Target, an NlpC/P60 domain-containing protein from Propionibacteriaceae: MAENIAPGQLPAASVEEAMAKAASMTGNWGYQNMCLSLVATFYGYTSAGEVGAQQAAATISAAGQMHTDLTNIPVGALIWYDGTPVGNPYGHVAMYAGDGMVFSNGAPTGVGLIPLHEPADGWGEPIIGWSSVWLPTATK

Starting binder, a nanobody of 114 residues: QVQLQESGGGLVQAGGSLRLSCAASGSILSTDLMGWYRQAPGKQREFVAISFATQRIYAGSVKGRFTISRDNAKNTVYLQMNSLEPEDTAVYYCNVGTRRGNYWGQGTQVTVSA

Here is the predicted structure of the unmutated complex.
Amino acid sequence: MAENIAPGQLPAASVEEAMAKAASMTGNWGYQNMCLSLVATFYGYTSAGEVGAQQAAATISAAGQMHTDLTNIPVGALIWYDGTPVGNPYGHVAMYAGDGMVFSNGAPTGVGLIPLHEPADGWGEPIIGWSSVWLPTATK
Amino acid sequence: QVQLQESGGGLVQAGGSLRLSCAASGSILSTDLMGWYRQAPGKQREFVAISFATQRIYAGSVKGRFTISRDNAKNTVYLQMNSLEPEDTAVYYCNVGTRRGNYWGQGTQVTVSA
């Protein structure tokens, strides 16, 4: 069971299922300020646990699982953003949708597609990197 | 803003095909979301298919039977629906998501008879 280990266990949904779920949630306003819960929902989890995206990203980095090369990000990967420069202790996370876009809350549609770099360029939250689907405290 | 004109709905026998079209007015980028949702009586609206840039994403219930395509020069998105089943009966809505807002068409009825 090595593929479903702490920290982070996410085999509940395929990338294709997560993308379909995210698309179906376009226009949902129920996830404002709940970015980690949103991406957990894409992948079929009912809870992201107690931590925010900033802490989850730190855990992933400490485990050596944060990737900073943005040239070949896999569709379905989680993109982590640093909230520190703007005083956001929770940071931000979104799901990579391909073609330089992510599914995220905070879009003009609530949940929706925004450019990969929009949280950095528009919200002041630089990209930390990307990881495989790894939600350290998520539950089914 | 963005205005949407849907067409192509109608009555069709099971096993048949329909092609829906949705023309958008206004400024639409190839990376903006254009897609289709549907709502059957008494049910919540559900995702059918979306398109942005090179990505095409389908609901599991329609994958392999429906094809979304797009003509960016005409700001038009299409839904080719093959092998239609009575369970596909619904009002089909066009959706366009841009950085400026989320826009919905008025809907077009698709009815699939046994």
């Amino acid at each position: 069971m090595a593929e479903n280990i702490a920290p982070g266990q996410l085999p509940a949904a395929s990338v294709e299922e997560a993308m379909a779920k995210a698309a179906s949630m376009t226009g949902n306003w129920g996830y404002q300020n709940m970015c980690l819960s949103l991406v957990a929902t894409f992948y079929g989890y009912t809870s992201a646990g107690e931590v925010g995206a900033q802490q989850a990203a730190a855990t992933i980095s400490a485990a050596g699982q944060m990737h900073t090369d943005l040239t070949n990000i896999p569709v379905g990967a989680l993109i982590w953003y640093d909230g520190t420069p703007v005083g956001n202790p929770y940071g931000h996370v979104a799901m990579y949708a391909g073609d330089g876009m992510v599914f995220s809350n905070g879009a003009p549609t609530g949940v929706g597609l925004i450019p990969l770099h929009e949280p950095a360029d528009g919200w002041g939250e630089p990209i930390i990197g990307w990881s495989s689907v790894w939600l350290p405290t998520a539950t089914k | 803003q963005v205005q949407l004109q849907e067409s192509g709905g109608g009555l069709v026998q099971a096993g048949g095909s329909l092609r829906l079209s949705c023309a958008a007015s206004g400024s639409i980028l190839s990376t903006d979301l254009m897609g289709w949702y549907r709502q059957a009586p008494g049910k919540q609206r559900e995702f059918v298919a979306i398109s942005f840039a090179t990505q095409r994403i389908y609901a599991g219930s329609v994958k392999g039977r429906f094809t979304i395509s797009r003509d960016n020069a005409k700001n038009t998105v299409y839904l080719q629906m093959n092998s239609l089943e009575p369970e596909d009966t619904a009002v089909y809505y066009c959706n366009v998501g841009t950085r400026r807002g989320n826009y919905w068409g008025q809907g077009t009825q698709v009815t699939v008879s046994a």

Residues are numbered sequentially along each chain, not by an antibody scheme. All structures and binding effects described here are computed, and would need experiments to confirm them.

The site on the target combines a helical face, including Glu16, Met19, Ala23 and Ser24, with strand residues such as Ala97, Met101 and Leu113 and loop residues such as Thr26, Asp99 and Thr109. The starting binder meets the helix with framework residues Tyr37 and Phe47 and with Ile50 and Ile57 of CDR2. Its Leu33 and Phe52 rest on the strands, while its residues 53 to 55 gather around the target's Asp99.

## Ala53→Glu

The Ala53→Glu variant is predicted to bind the target worse. The original CDR2 alanine packs against the target's Asp99, whereas the glutamate design has no reliable pose. Repulsion between two neighbouring carboxylates is a plausible cause.

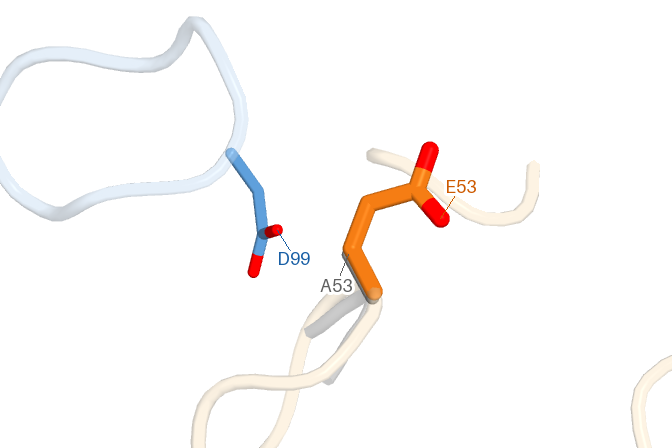
Ala53→Glu beside the target's Asp99, with the old side chain in gray, the new one in orange and the target in blue. Here and below, any dashes link polar atoms that lie close in one sampled model; a bond that most other predictions lack is treated as absent in the text.

## Tyr58→Asp

Tyr58→Asp leaves the predicted affinity about unchanged. Neither side chain at this CDR2 position keeps a steady contact with the target, which may be why so different a residue is tolerated. The edit is not carried forward.

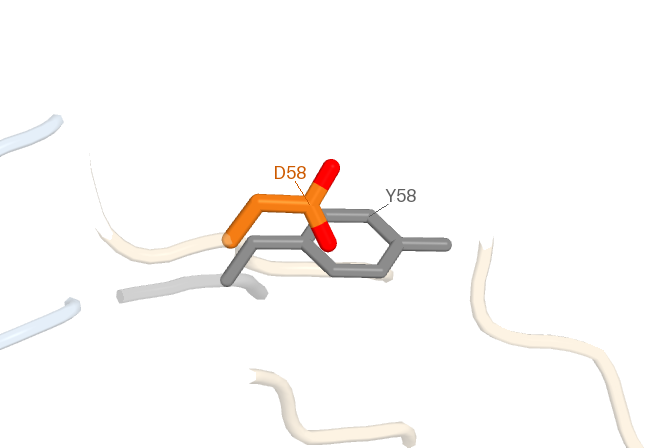
Tyr58→Asp, with no target residue near enough to be drawn.

## Gln55→Tyr and Arg99→Leu

If Gln55→Tyr and Arg99→Leu are made together, binding is predicted to be poorer. The binder's Gln55 hydrogen-bonds to the target's Asp99 and packs against it, while Arg99, in CDR3, only grazes the target's Pro108. The new design cannot be placed with confidence, and neither edit can be blamed alone.

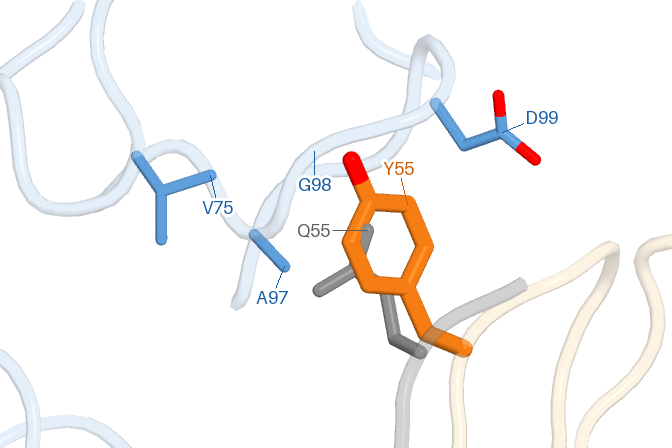
Gln55→Tyr with the target's Val75, Ala97, Gly98 and Asp99.

## Ile50→Phe and Phe52→Gln

Carrying Ile50→Phe and Phe52→Gln, the modelled complex appears less stable than that of the best design so far. Originally, Ile50 lies against the target's Ala23, and Phe52 covers its Ala97, Met101 and Leu113. The variant's pose is uncertain. Crowding at the helix, a polar amide on a hydrophobic patch, or both could be responsible.

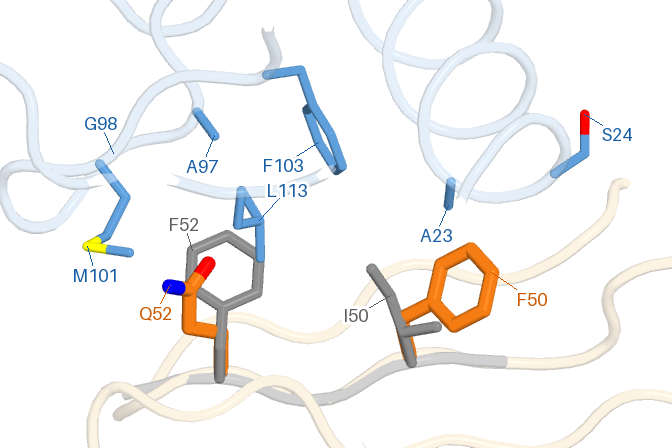
Ile50→Phe and Phe52→Gln, laid onto the earlier design's pose, with target residues including Ala23, Ala97, Met101 and Leu113.

## Leu33→Phe

The Leu33→Phe variant is expected to bind more weakly. Leucine at this CDR1 position packs against the target's Leu113, but no dependable pose emerges with phenylalanine. Both are hydrophobic, so the difficulty may be the shape of the broad, rigid ring.

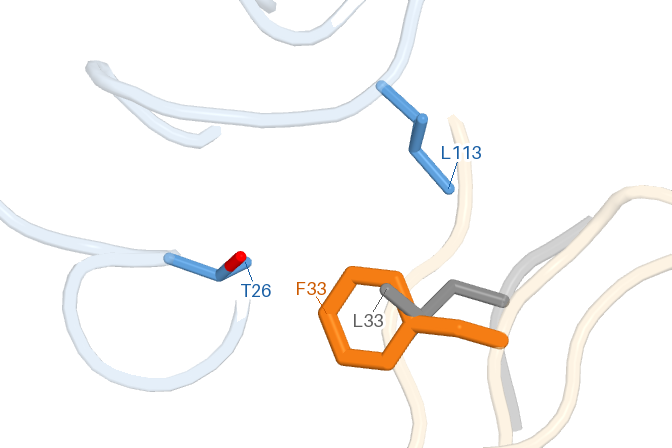
Leu33→Phe with the target's Thr26 and Leu113.

## Gln55→Trp and Arg99→Lys

Together, Gln55→Trp and Arg99→Lys lower the computed affinity. Lysine preserves the charge of the binder's Arg99, whereas tryptophan replaces the amide that bonds to the target's Asp99 with a bulky ring. That makes position 55 the likelier cause, although the edits are not separated and the new contacts are unresolved.

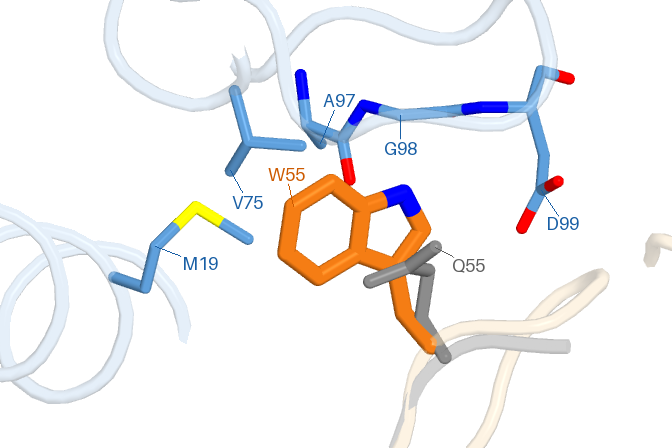
Gln55→Trp, laid onto the earlier design's pose, with the target's Met19, Val75, Ala97, Gly98 and Asp99.

## Gln55→Arg

With Gln55→Arg alone, predicted binding is comparable. Arginine could in principle replace glutamine's hydrogen bond to the target's Asp99 with a salt bridge, but the pose is too uncertain to show this. The edit is not kept.

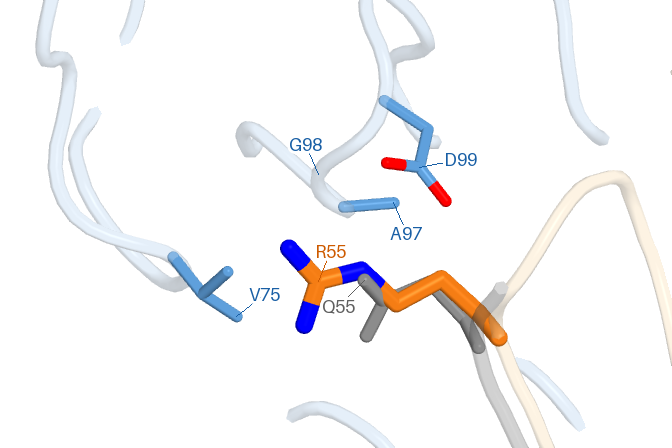
Gln55→Arg with the target's Val75, Ala97, Gly98 and Asp99.

## Gln55→Asn

With Gln55→Asn, the computed complex appears less stable. Asparagine keeps the amide on a chain one carbon shorter, and may struggle to reach the target's Asp99 as glutamine does. Without a trustworthy pose this remains an inference, and the starting binder is still the best design so far.

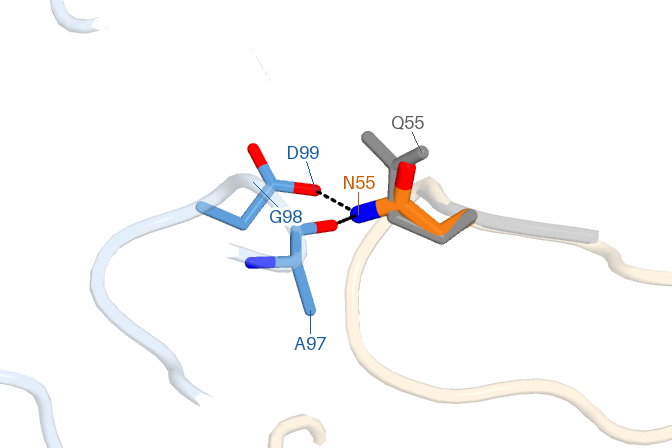
Gln55→Asn with the target's Ala97, Gly98 and Asp99.

## Ile57→Trp and Gly97→Gln

The variant with Ile57→Trp and Gly97→Gln is predicted to bind better. Where isoleucine touches only the target's Met19, the larger indole also reaches Glu16 and Val75. In CDR3, glycine has no steady contact, while glutamine packs against the target's Thr26 and hydrogen-bonds to it. Either edit could supply the gain, and both are carried forward.

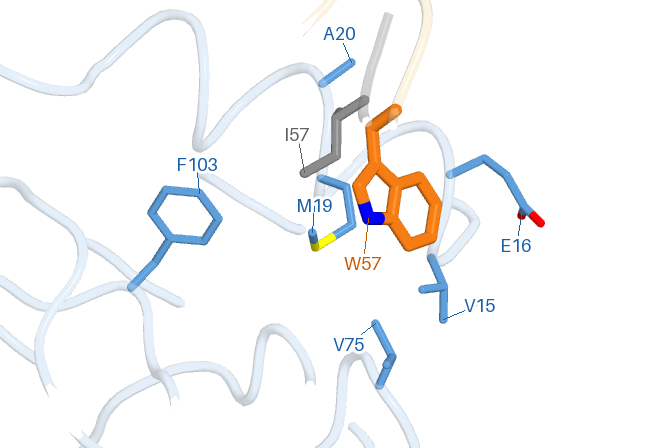
Ile57→Trp with target residues including Glu16, Met19 and Val75.

## Gly101→Ile

Gly101→Ile keeps the modelled affinity about level with that of the best design so far. Like glycine, isoleucine at this CDR3 position merely brushes the target's Thr109. Elsewhere, the binder's Tyr37 gains a hydrogen bond to the target's Thr26, and its Arg99 meets the target's Pro115. These contacts bring no evident benefit, and glycine stays.

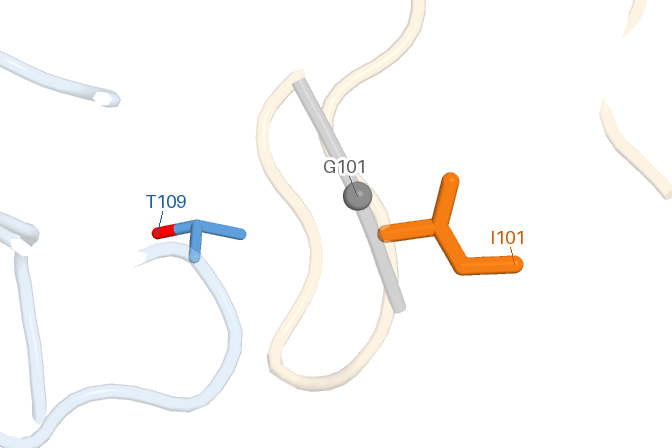
Gly101→Ile beside the target's Thr109.

## Thr54→Lys

If Thr54→Lys is made, binding is expected to improve. Threonine engages the target's Asp99 through packing and both side-chain and backbone hydrogen bonds, and of those bonds lysine retains only the backbone one. The binder's Arg99 gains a salt bridge with the target's Glu118, while its Gln97 loses the bond to Thr26. The local contacts do not explain the improvement, though positive charge near an acidic residue may help. Lys54 is carried forward.

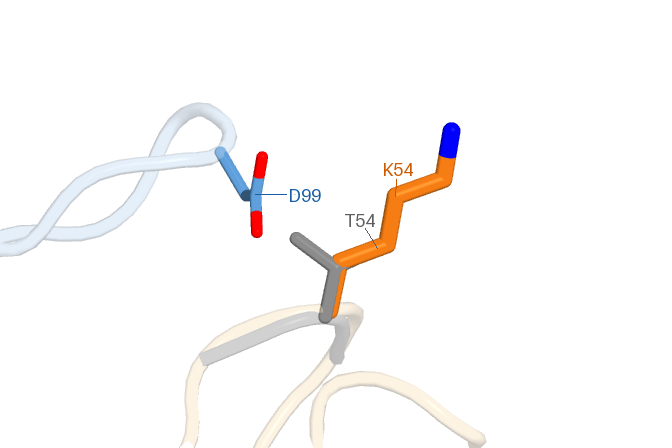
Thr54→Lys beside the target's Asp99.

## Leu33→Met

Carrying Leu33→Met, the modelled complex appears far more stable than that of the best design so far. Methionine preserves leucine's contact with the target's Leu113 and extends to Thr26, and the binder's Gln97 gains a hydrogen bond to the backbone of Leu113. An unbranched, flexible chain probably fits this space better than either leucine or phenylalanine. The edit is kept.

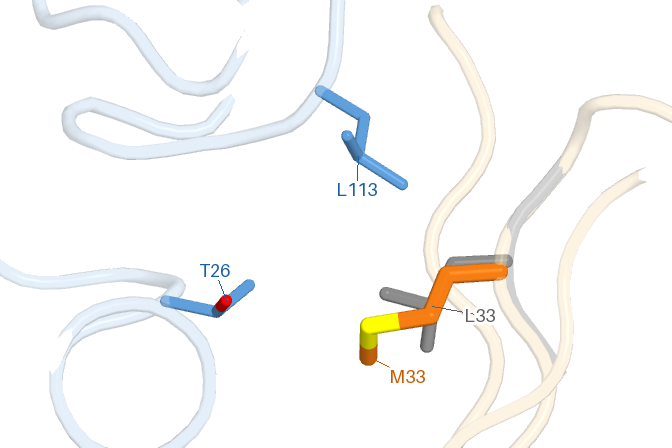
Leu33→Met with the target's Thr26 and Leu113.

## Phe52→Leu and Ala53→Pro

The variant with Phe52→Leu and Ala53→Pro has weaker predicted binding. Leucine still touches the target's Ala97 and Met101, but exchanges Leu113 for Asp99, against which proline packs as alanine does. The binder's Trp57 gains a hydrogen bond to the backbone of the target's Ala97. However, the binder's Thr31 and Ile50 lose their packing on Met101 and Ala23 respectively, and Gln55 loses its bond to Asp99. Either edit might shift CDR2 in this way, and neither is kept.

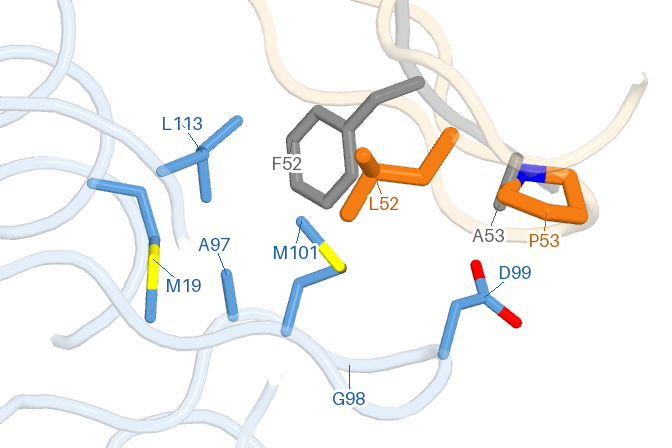
Phe52→Leu and Ala53→Pro with target residues including Ala97, Asp99, Met101 and Leu113.

## Gln55→Arg alongside Lys54

Made in the best design so far, Gln55→Arg sharply lowers the predicted affinity. Arginine packs on the target's Gly98 and Asp99 as glutamine does, and forms a salt bridge and a backbone hydrogen bond with Asp99. These contacts do not account for the loss. Since the same edit is roughly neutral in the starting binder, its effect seems to depend on context, perhaps on the positive charge now next door at Lys54. Glutamine stays.

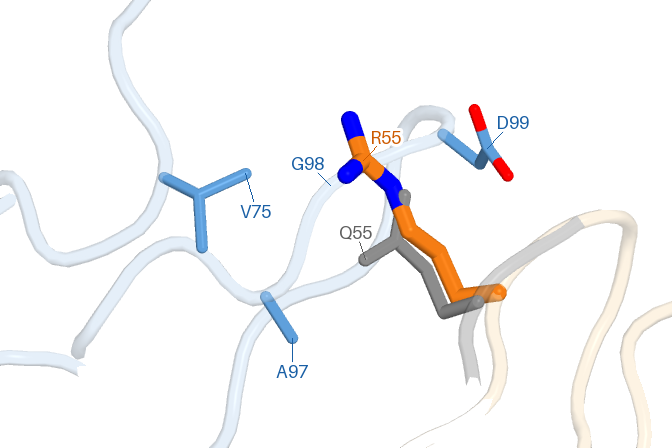
Gln55→Arg with the target's Val75, Ala97, Gly98 and Asp99.

## Trp57→Ile

If Trp57→Ile restores the original residue, binding is predicted to be poorer. Isoleucine packs on the target's Met19, Ala20 and Phe103, but gives up Glu16 and Val75. This single edit shows that tryptophan contributes in its own right here, probably by spanning a wider surface, and it is retained.

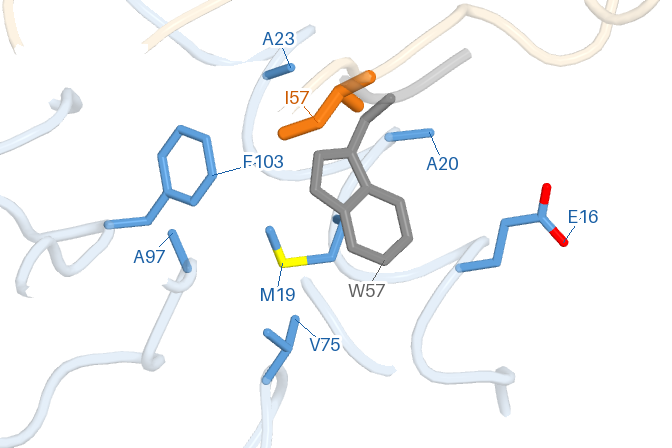
Trp57→Ile with target residues including Glu16, Met19, Ala20, Val75 and Phe103.

## What the target wants from a binder

The best design overall carries Leu33→Met, Thr54→Lys, Ile57→Trp and Gly97→Gln. It is predicted to bind far better than the starting binder, with a confidently modelled interface.

Its sequence: QVQLQESGGGLVQAGGSLRLSCAASGSILSTDMMGWYRQAPGKQREFVAISFAKQRWYAGSVKGRFTISRDNAKNTVYLQMNSLEPEDTAVYYCNVQTRRGNYWGQGTQVTVSA

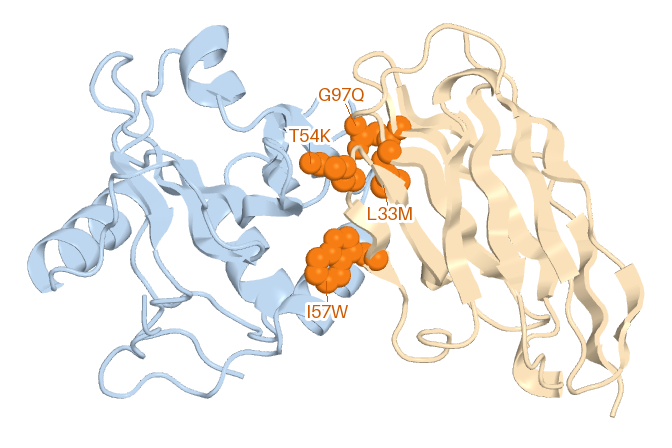
The whole final complex, with the target in pale blue, the binder in pale orange and the side chains that differ from the start as orange spheres.

The predictions favor hydrophobic side chains of particular shapes: flexible methionine at binder position 33, against the target's Thr26 and Leu113, and broad tryptophan at 57, across its Glu16, Met19 and Val75. They also support keeping the binder's Ile50 and Phe52 and adding Gln97, although none of these is varied alone. The binder's Tyr37 and Phe47 hold the helix and its Lys63 pairs with the target's Glu16, but these positions are untested.

Around the target's Asp99, the predictions favor alanine at binder position 53, lysine at 54 and glutamine at 55, while the edits at 58 and 101 make little difference. They argue against phenylalanine at 33, glutamate at 53, and asparagine or, tentatively, an aromatic ring at 55. Arginine at 55 is also best avoided in the improved design, even though it forms a salt bridge with the target.